Biochemist: Which surface does this minibinder cover on its target, a sugar phosphate isomerase/epimerase family protein from Saccharolobus?

The target sequence: METHDSLAKKDNLIKLINRLGENVGFVYDPVNIIFAGNSHEEVYPLISKRILQVHVKDFINRDNKREFVEPGKGIVPLEKIIGDLKNDNYGYYISVEW

The starting binder: GVTYRLGPNLVLRIDLDEERLEIRVLIVFRIITAAGKPVHIIARSRVRFADVARGGEPADSPGARRRARREVPRRIRALLAQMQSIADTLTN

Co-folded model of the target and the binder:
Amino acid sequence: METHDSLAKKDNLIKLINRLGENVGFVYDPVNIIFAGNSHEEVYPLISKRILQVHVKDFINRDNKREFVEPGKGIVPLEKIIGDLKNDNYGYYISVEW
Amino acid sequence: GVTYRLGPNLVLRIDLDEERLEIRVLIVFRIITAAGKPVHIIARSRVRFADVARGGEPADSPGARRRARREVPRRIRALLAQMQSIADTLTN
């Protein structure tokens, strides 16, 4: 299951977790989290043990619009995200998109 | 598409899709983390001809195709750099 605009909000994610079996894995997409108005720090701890794929994308805000950019050139806290995966001994997939 | 094996753990695939008018890039890099975990880092990029079309030319024009092909090496270099940065973090 991947995180998604309506599902990325913390309250919706908590409700979904409560309705899913404990063996359901997540695709973690930090951009979708941020677009929904949440932060990596708010969402990651809720799902961190069940992440099976991480999407690495980046964007900037320009002229009141979001523009995807080369990863590392935007505002997504990619270094923090990857560091958290390291500290949790993550062993699945990481997808980089540009 | 064309598949290039760039090393024992690094594969590059480039697909020119004439029907969708785009070039897709896929890079797969397998690493072993400091904790001994096998991680697949998968990078994708899509260069749509319409996104590089200029002056009202159609997306299927030779100019749009040429510009899309020229963009691909830049996309590959950027993706590899980010993949290496991720790999460095996870293996150190």

Structural biologist: It covers the target's last strand, the neighbouring helix and nearby loops. Binder residues 40, 42 and 44 pair backbone to backbone with target Y92, I94, V96 and W98, and the binder's helix lies alongside. All the structures and binding outcomes here are computed, not measured.

Biochemist: I'll call the best design so far the reference. Mutated residues are the binder's, and their partners the target's. How would binding shift with I42F+N92G? I42 rests on Y93, and N92's backbone hydrogen-bonds to K86.

Structural biologist: It would probably not shift. F42 also reaches I94 and S95, to no evident benefit. G92 keeps the bond, which needs no side chain.

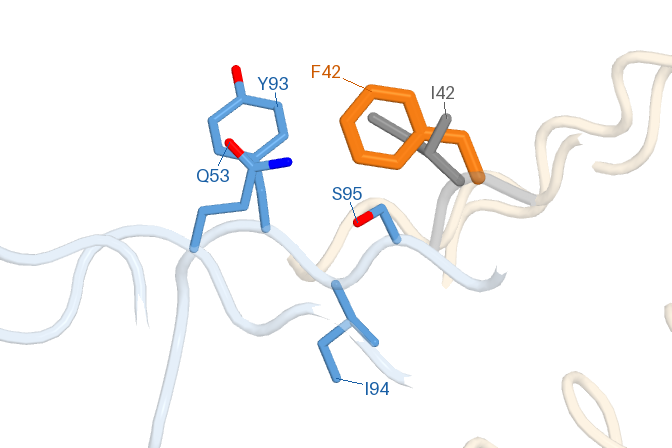
I42F near target Y93, I94 and S95, with the old side chain gray, the new one orange and target residues blue. Throughout, dashed lines are the polar contacts of just the one model drawn; the text goes by what most predictions agree on, which may be fewer bonds.

Biochemist: Is T33R+A43Y a gain, a loss or neutral? T33 grazes Y90, and A43 sits against V96.

Structural biologist: A large predicted loss, with no reliable bound arrangement. Tyrosine may be too bulky for alanine's space, though the arginine could contribute.

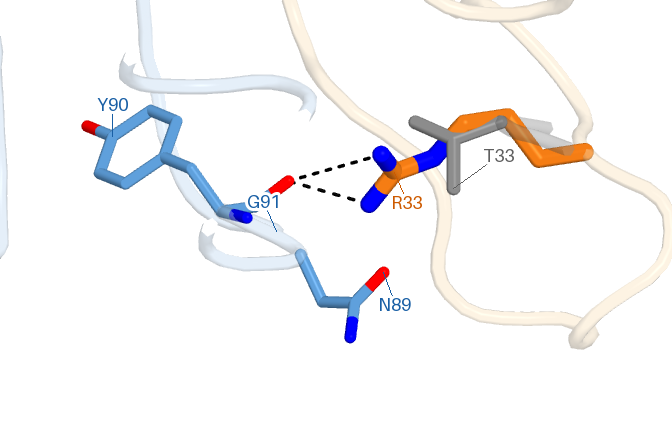
T33R near target N89, Y90 and G91.

Biochemist: Does K37E+R46I impair binding? K37 lies against G91, and R46 brushes W98.

Structural biologist: Yes, predicted binding is impaired, and the binder's placement becomes uncertain. Both mutations remove positive charge, which might matter, but no contacts explain the result.

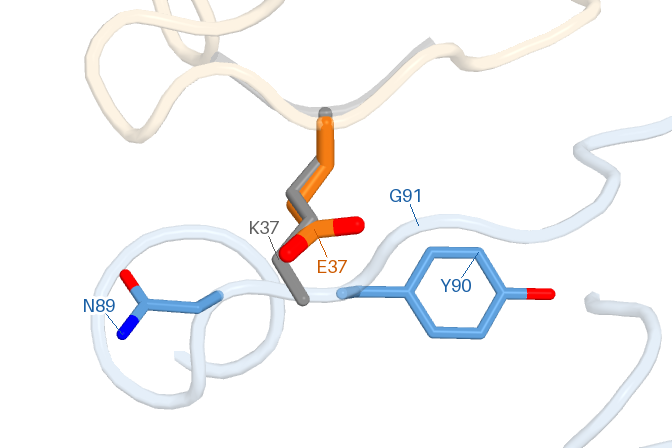
K37E near target N89, Y90 and G91.

Biochemist: Which binds more strongly, the reference or I42F+N92E? These are again the neighbours of Y93 and K86.

Structural biologist: Neither; they look equivalent in the prediction. F42 stays on Y93, and E92 adds a salt bridge to K86. At a chain end, that pair may be too mobile to help.

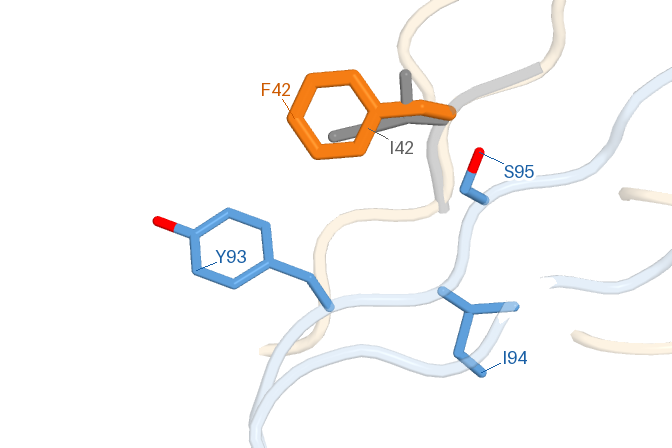
I42F near target Y93, I94 and S95.

Biochemist: Does I86L+N92D favour or disfavour binding? Binder I86 nestles against target I82 and I94, while N92 bonds to K86.

Structural biologist: It strongly disfavours predicted binding, and no convincing complex emerges. Since position 92 tolerates glycine and glutamate, I suspect leucine's different branching fits the hydrophobic patch poorly.

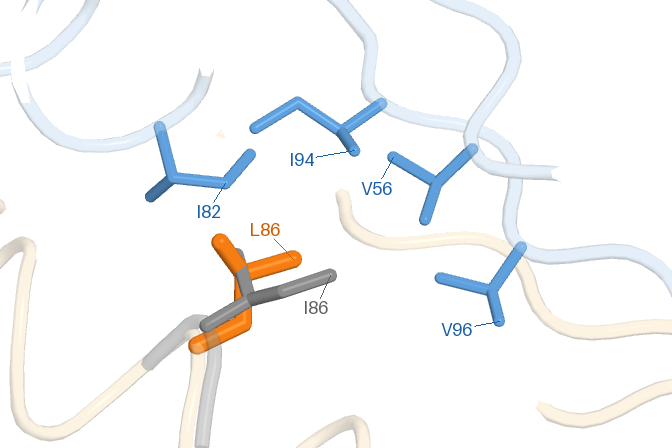
I86L near target V56, I82, I94 and V96.

Biochemist: What would I41V+R44K+R46A+L90A do? I41 touches I94, R44 pairs with V96 and W98, R46 skims W98, and L90 contacts I82 and K86.

Structural biologist: Binding would likely weaken sharply, with no dependable docking. Shortening I41 and L90 may strip away hydrophobic contact, but the four effects can't be separated.

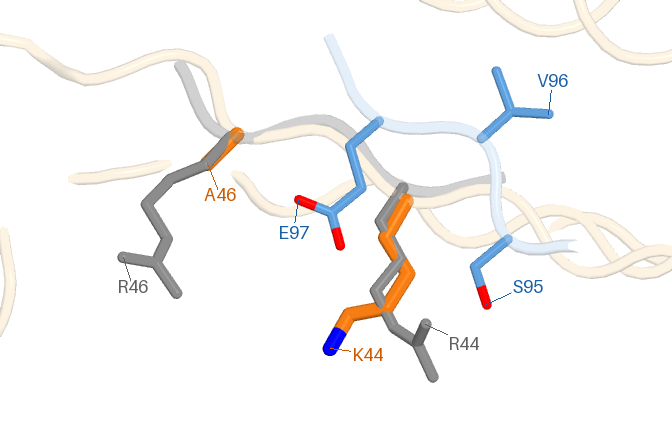
R44K and R46A near target S95, V96 and E97, with the variant overlaid on the reference's pose.

Biochemist: How would you label K37F+H40F+A43Q+R75L? The original side chains meet G91, Y93, V96 and W98, respectively.

Structural biologist: A heavy predicted loss, leaving the binding mode unresolved. Glutamine, like tyrosine earlier, might crowd position 43, though it is only one candidate.

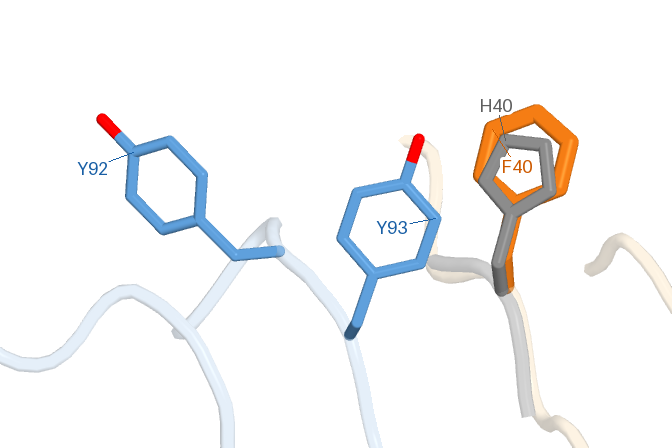
H40F near target Y92 and Y93.

Biochemist: Does K37N+R74Y hurt binding? K37 rests on G91, and R74 hardly reaches W98.

Structural biologist: Yes, modelled binding suffers, and the geometry is uncertain. Each variant replacing K37 has fared worse, but always with an arginine removed too, so the cause stays open.

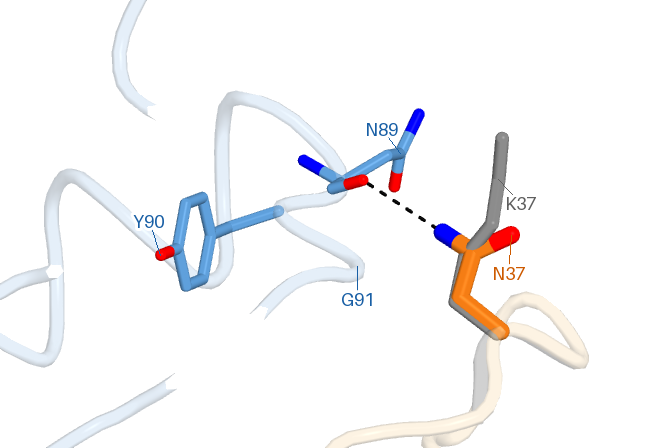
K37N near target N89, Y90 and G91.

Biochemist: Rank I41F+R74I+R75L+A78V against the reference. I41 meets I94, R74 grazes W98, R75 leans on it, and A78 touches E70 and W98.

Structural biologist: The reference is predicted to bind far more strongly; the variant finds no trustworthy position. Extra bulk at 41 or 78 may hold the surfaces apart.

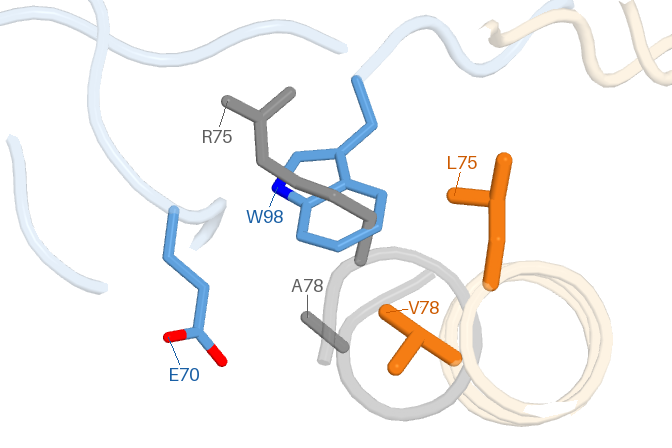
A78V and R75L near target E70 and W98.

Biochemist: What is your view of P38T+Q82F? P38 has slight contact with G91 and Y92, and Q82 lies on P71.

Structural biologist: It greatly favours predicted binding and becomes the reference. F82 contacts target V56, P71, L78 and V96, so its ring plausibly fills a hydrophobic pocket that glutamine left vacant. T38 remains peripheral, though replacing proline could help the strand. Binder K37 also gains a hydrogen bond to target N89's backbone, and binder L79 meets target W98.

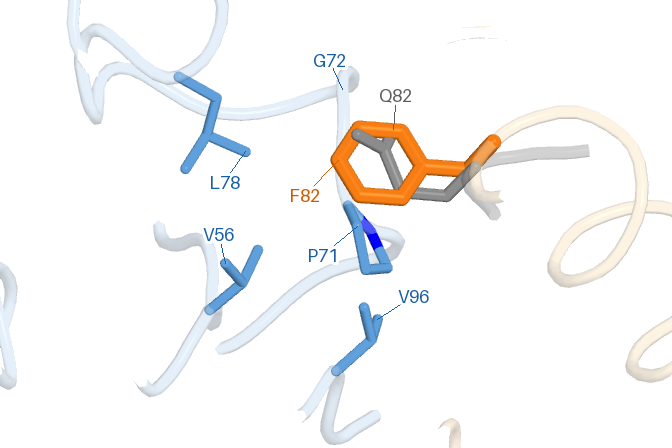
Q82F near target V56, P71, G72, L78 and V96.

Biochemist: From there, how would binding respond to I42T+N92Q? I42 covers Y93, and N92's backbone bonds to K86.

Structural biologist: It would probably stay level, so the reference stands. T42 gives up Y93 but keeps the strand pairing, Q92 keeps its bond, and binder S45 settles against target W98. Position 42 seems to work mainly through its backbone.

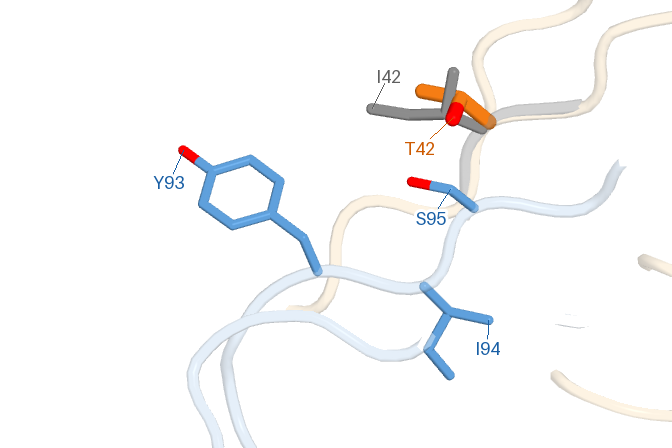
I42T near target Y93, I94 and S95.

Biochemist: Gain, loss or neutral for V39I+L90N? V39 touches G91 and I94; L90 touches I82 and K86.

Structural biologist: A predicted loss. I39 adds target Y90, but N90 lets go of target I82, and binder N92 loses its bond to K86. A polar amide is probably a poor cover for that hydrophobic helix face.

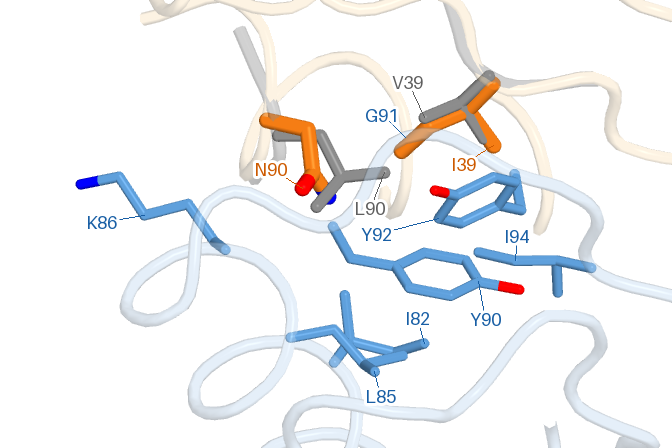
V39I and L90N near target I82, L85, K86, Y90, G91 and I94.

Biochemist: Is binding impaired by I42V+T89L? I42 contacts Y93, and T89 now contacts I82 and K86.

Structural biologist: Yes, according to the prediction. V42 leaves Y93, and L89 trades K86 for target E79. Binder K37 and V39 gain loop contacts, but K37 loses its hydrogen bond. Since T42 left Y93 without apparent cost, leucine beside an acidic residue is the likelier problem.

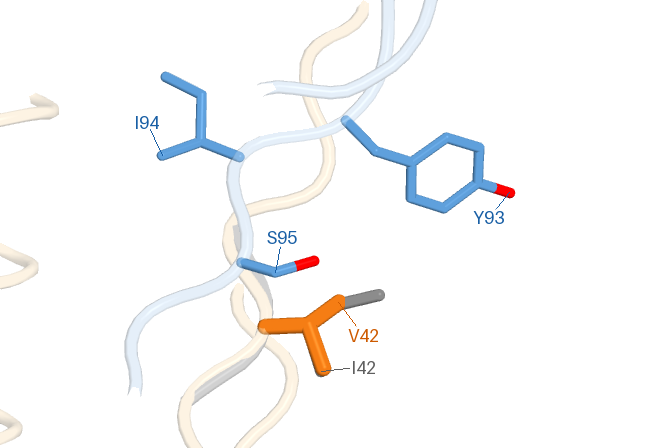
I42V near target Y93, I94 and S95.

Biochemist: How does T33N+H40N+I42T+S45F rank? T33 grazes Y90, H40 and I42 flank Y93, and S45 hydrogen-bonds to W98's backbone.

Structural biologist: The variant is predicted to be stronger and is the new reference. N33 hydrogen-bonds to target Y90's backbone, F45 lies against W98, and N40 and T42 preserve the pairing. Binder L79 and L90 also reach target P71 and L85. Aromatic contact with the tryptophan is an attractive explanation, but no mutation is isolated.

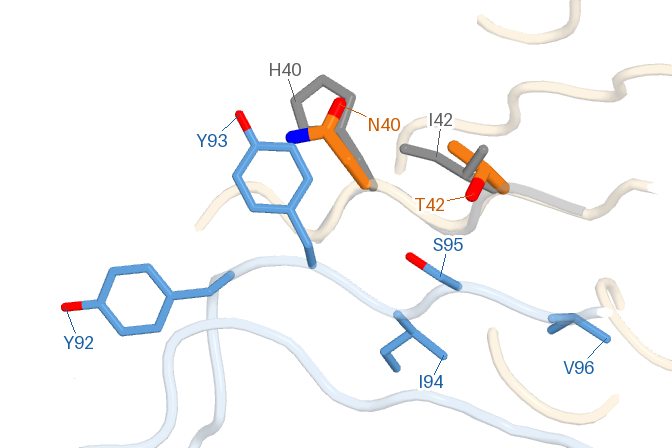
H40N and I42T near target Y92, Y93, I94, S95 and V96.

Biochemist: Does N33S+T38Y favour binding or disfavour it? N33 holds that bond to Y90, and T38 skims G91 and Y92.

Structural biologist: It is expected to do neither, and the reference stays. S33 has no lasting contact, Y38 remains marginal, and binder L90 slips off target L85. The bond from 33 therefore looks dispensable.

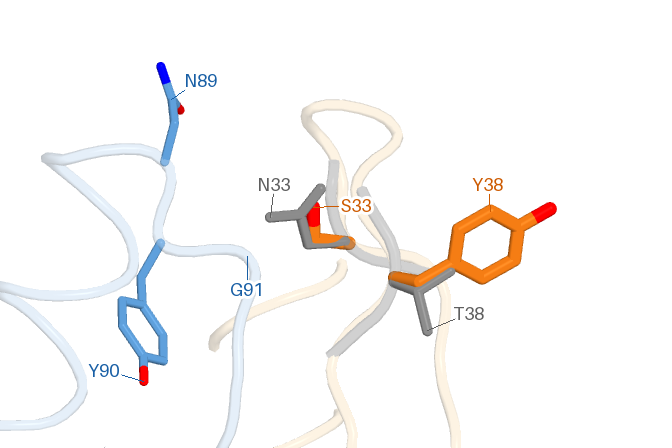
N33S and T38Y near target N89, Y90 and G91.

Biochemist: How would L26E+N92Q shift things? L26 has no persistent partner, and N92 bonds to K86.

Structural biologist: Binding would probably strengthen, making this the reference. E26 still has no steady partner, and Q92 only brushes K86, so contacts don't explain it. N92Q appeared in a neutral trial earlier, hinting at an indirect effect of E26, though the background differs.

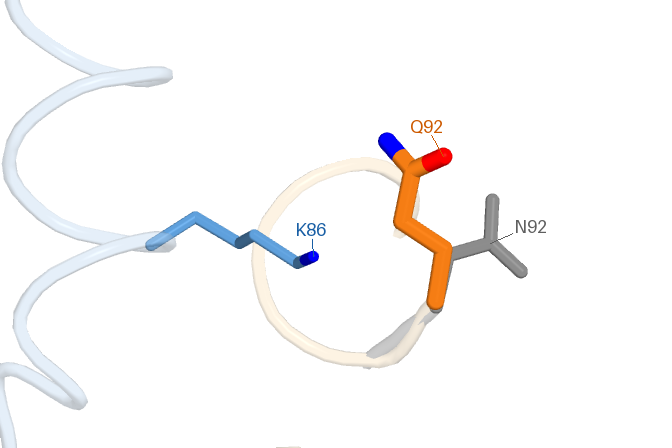
N92Q near target K86.

Biochemist: Which label fits A43M+L90N? A43 sits on V96, and L90 spans I82, L85 and K86.

Structural biologist: A large predicted loss. M43 keeps V96, while N90 hydrogen-bonds to K86 but abandons I82 and L85. Binder V39, I41 and F82 lose target G91, I94 and V56, respectively. Methionine may wedge the interface open, compounding the lost hydrophobic cover.

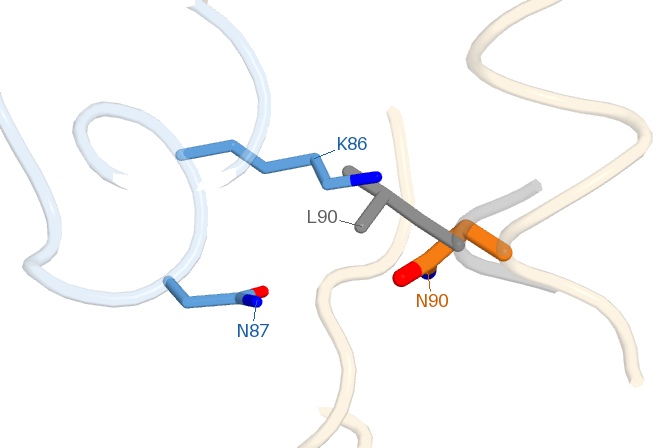
L90N near target K86 and N87, with the old binder overlaid on the new pose.

Biochemist: Does T38E+F45Y+A78H+L90I impair binding? T38 grazes G91 and Y92, F45 meets W98, A78 touches E70 and W98, and L90 spans I82, L85 and K86.

Structural biologist: Yes, severely, in the prediction. All four keep their partners, and H78 adds a hydrogen bond to E70, but binder L79 loses target P71 and binder T89 loses target K86. The larger histidine may displace the binder's helix, though that is uncertain.

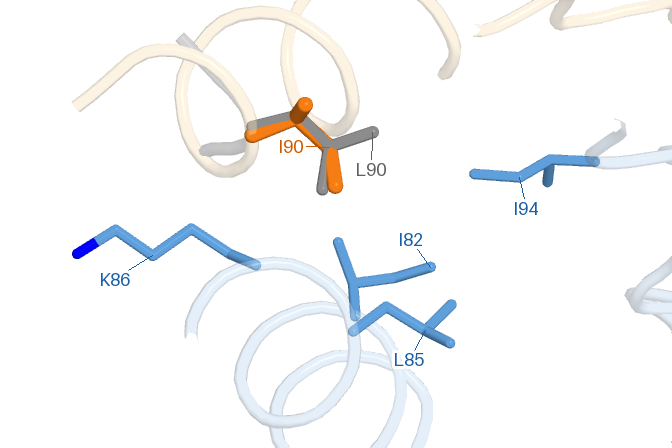
L90I near target I82, L85, K86 and I94.

Biochemist: Rank I41R+A78P+F82V+I86Y against the reference. I41 touches I94, A78 meets E70 and W98, F82 occupies the pocket by V56, and I86 contacts I82 and I94.

Structural biologist: The reference is expected to bind far more strongly, and the variant has no credible placement. Arginine could bury a charge, proline disrupt the helix, valine underfill the pocket and tyrosine overcrowd its site.

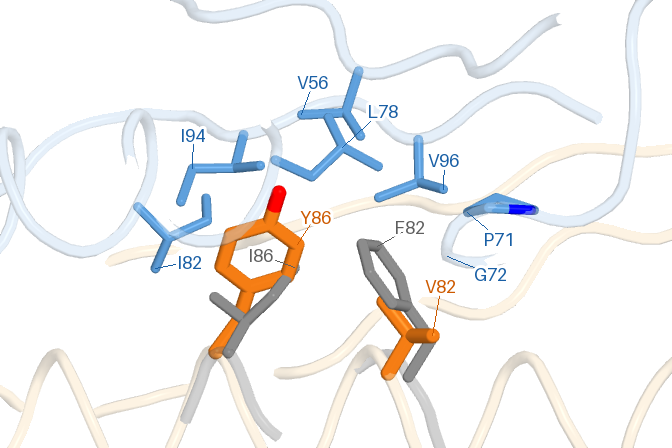
F82V and I86Y near target V56, P71, L78, I82, I94 and V96, with the variant overlaid on the reference's pose.

Biochemist: Which design is best overall?

Structural biologist: The one carrying L26E+T33N+P38T+H40N+I42T+S45F+Q82F+N92Q. It is predicted to bind far better than the start, with a confidently modelled interface that includes a salt bridge from binder R44 to target E97.

Its sequence: GVTYRLGPNLVLRIDLDEERLEIRVEIVFRIINAAGKTVNITARFRVRFADVARGGEPADSPGARRRARREVPRRIRALLAFMQSIADTLTQ

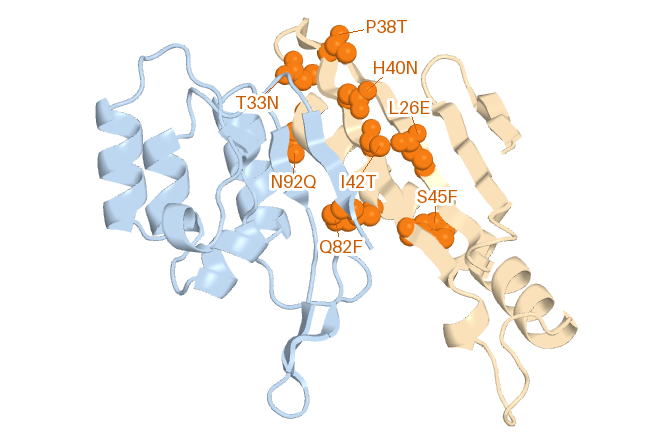
The final complex, with the target pale blue, the binder pale orange and the changed side chains as orange spheres.

Biochemist: So what does this target want from a binder?

Structural biologist: The predictions favour a strand pairing with target Y92 to W98 through binder 40, 42 and 44, with latitude in the side chain at 42. Beside it, they favour fitted hydrophobic groups: phenylalanine at binder 82 for the V56, P71, L78 and V96 pocket, isoleucines at 41 and 86 over target I94, and leucine at 90 against target I82 and L85. Binder F45, R75 and L79 gather around target W98.

They disfavour variants that enlarge binder A43 or A78, shrink L90 or make it polar, or replace I41, I86, T89 or K37, although those mutations always come with others. An added hydrogen bond or salt bridge is not enough to improve predicted binding; hydrophobic fit appears to matter more.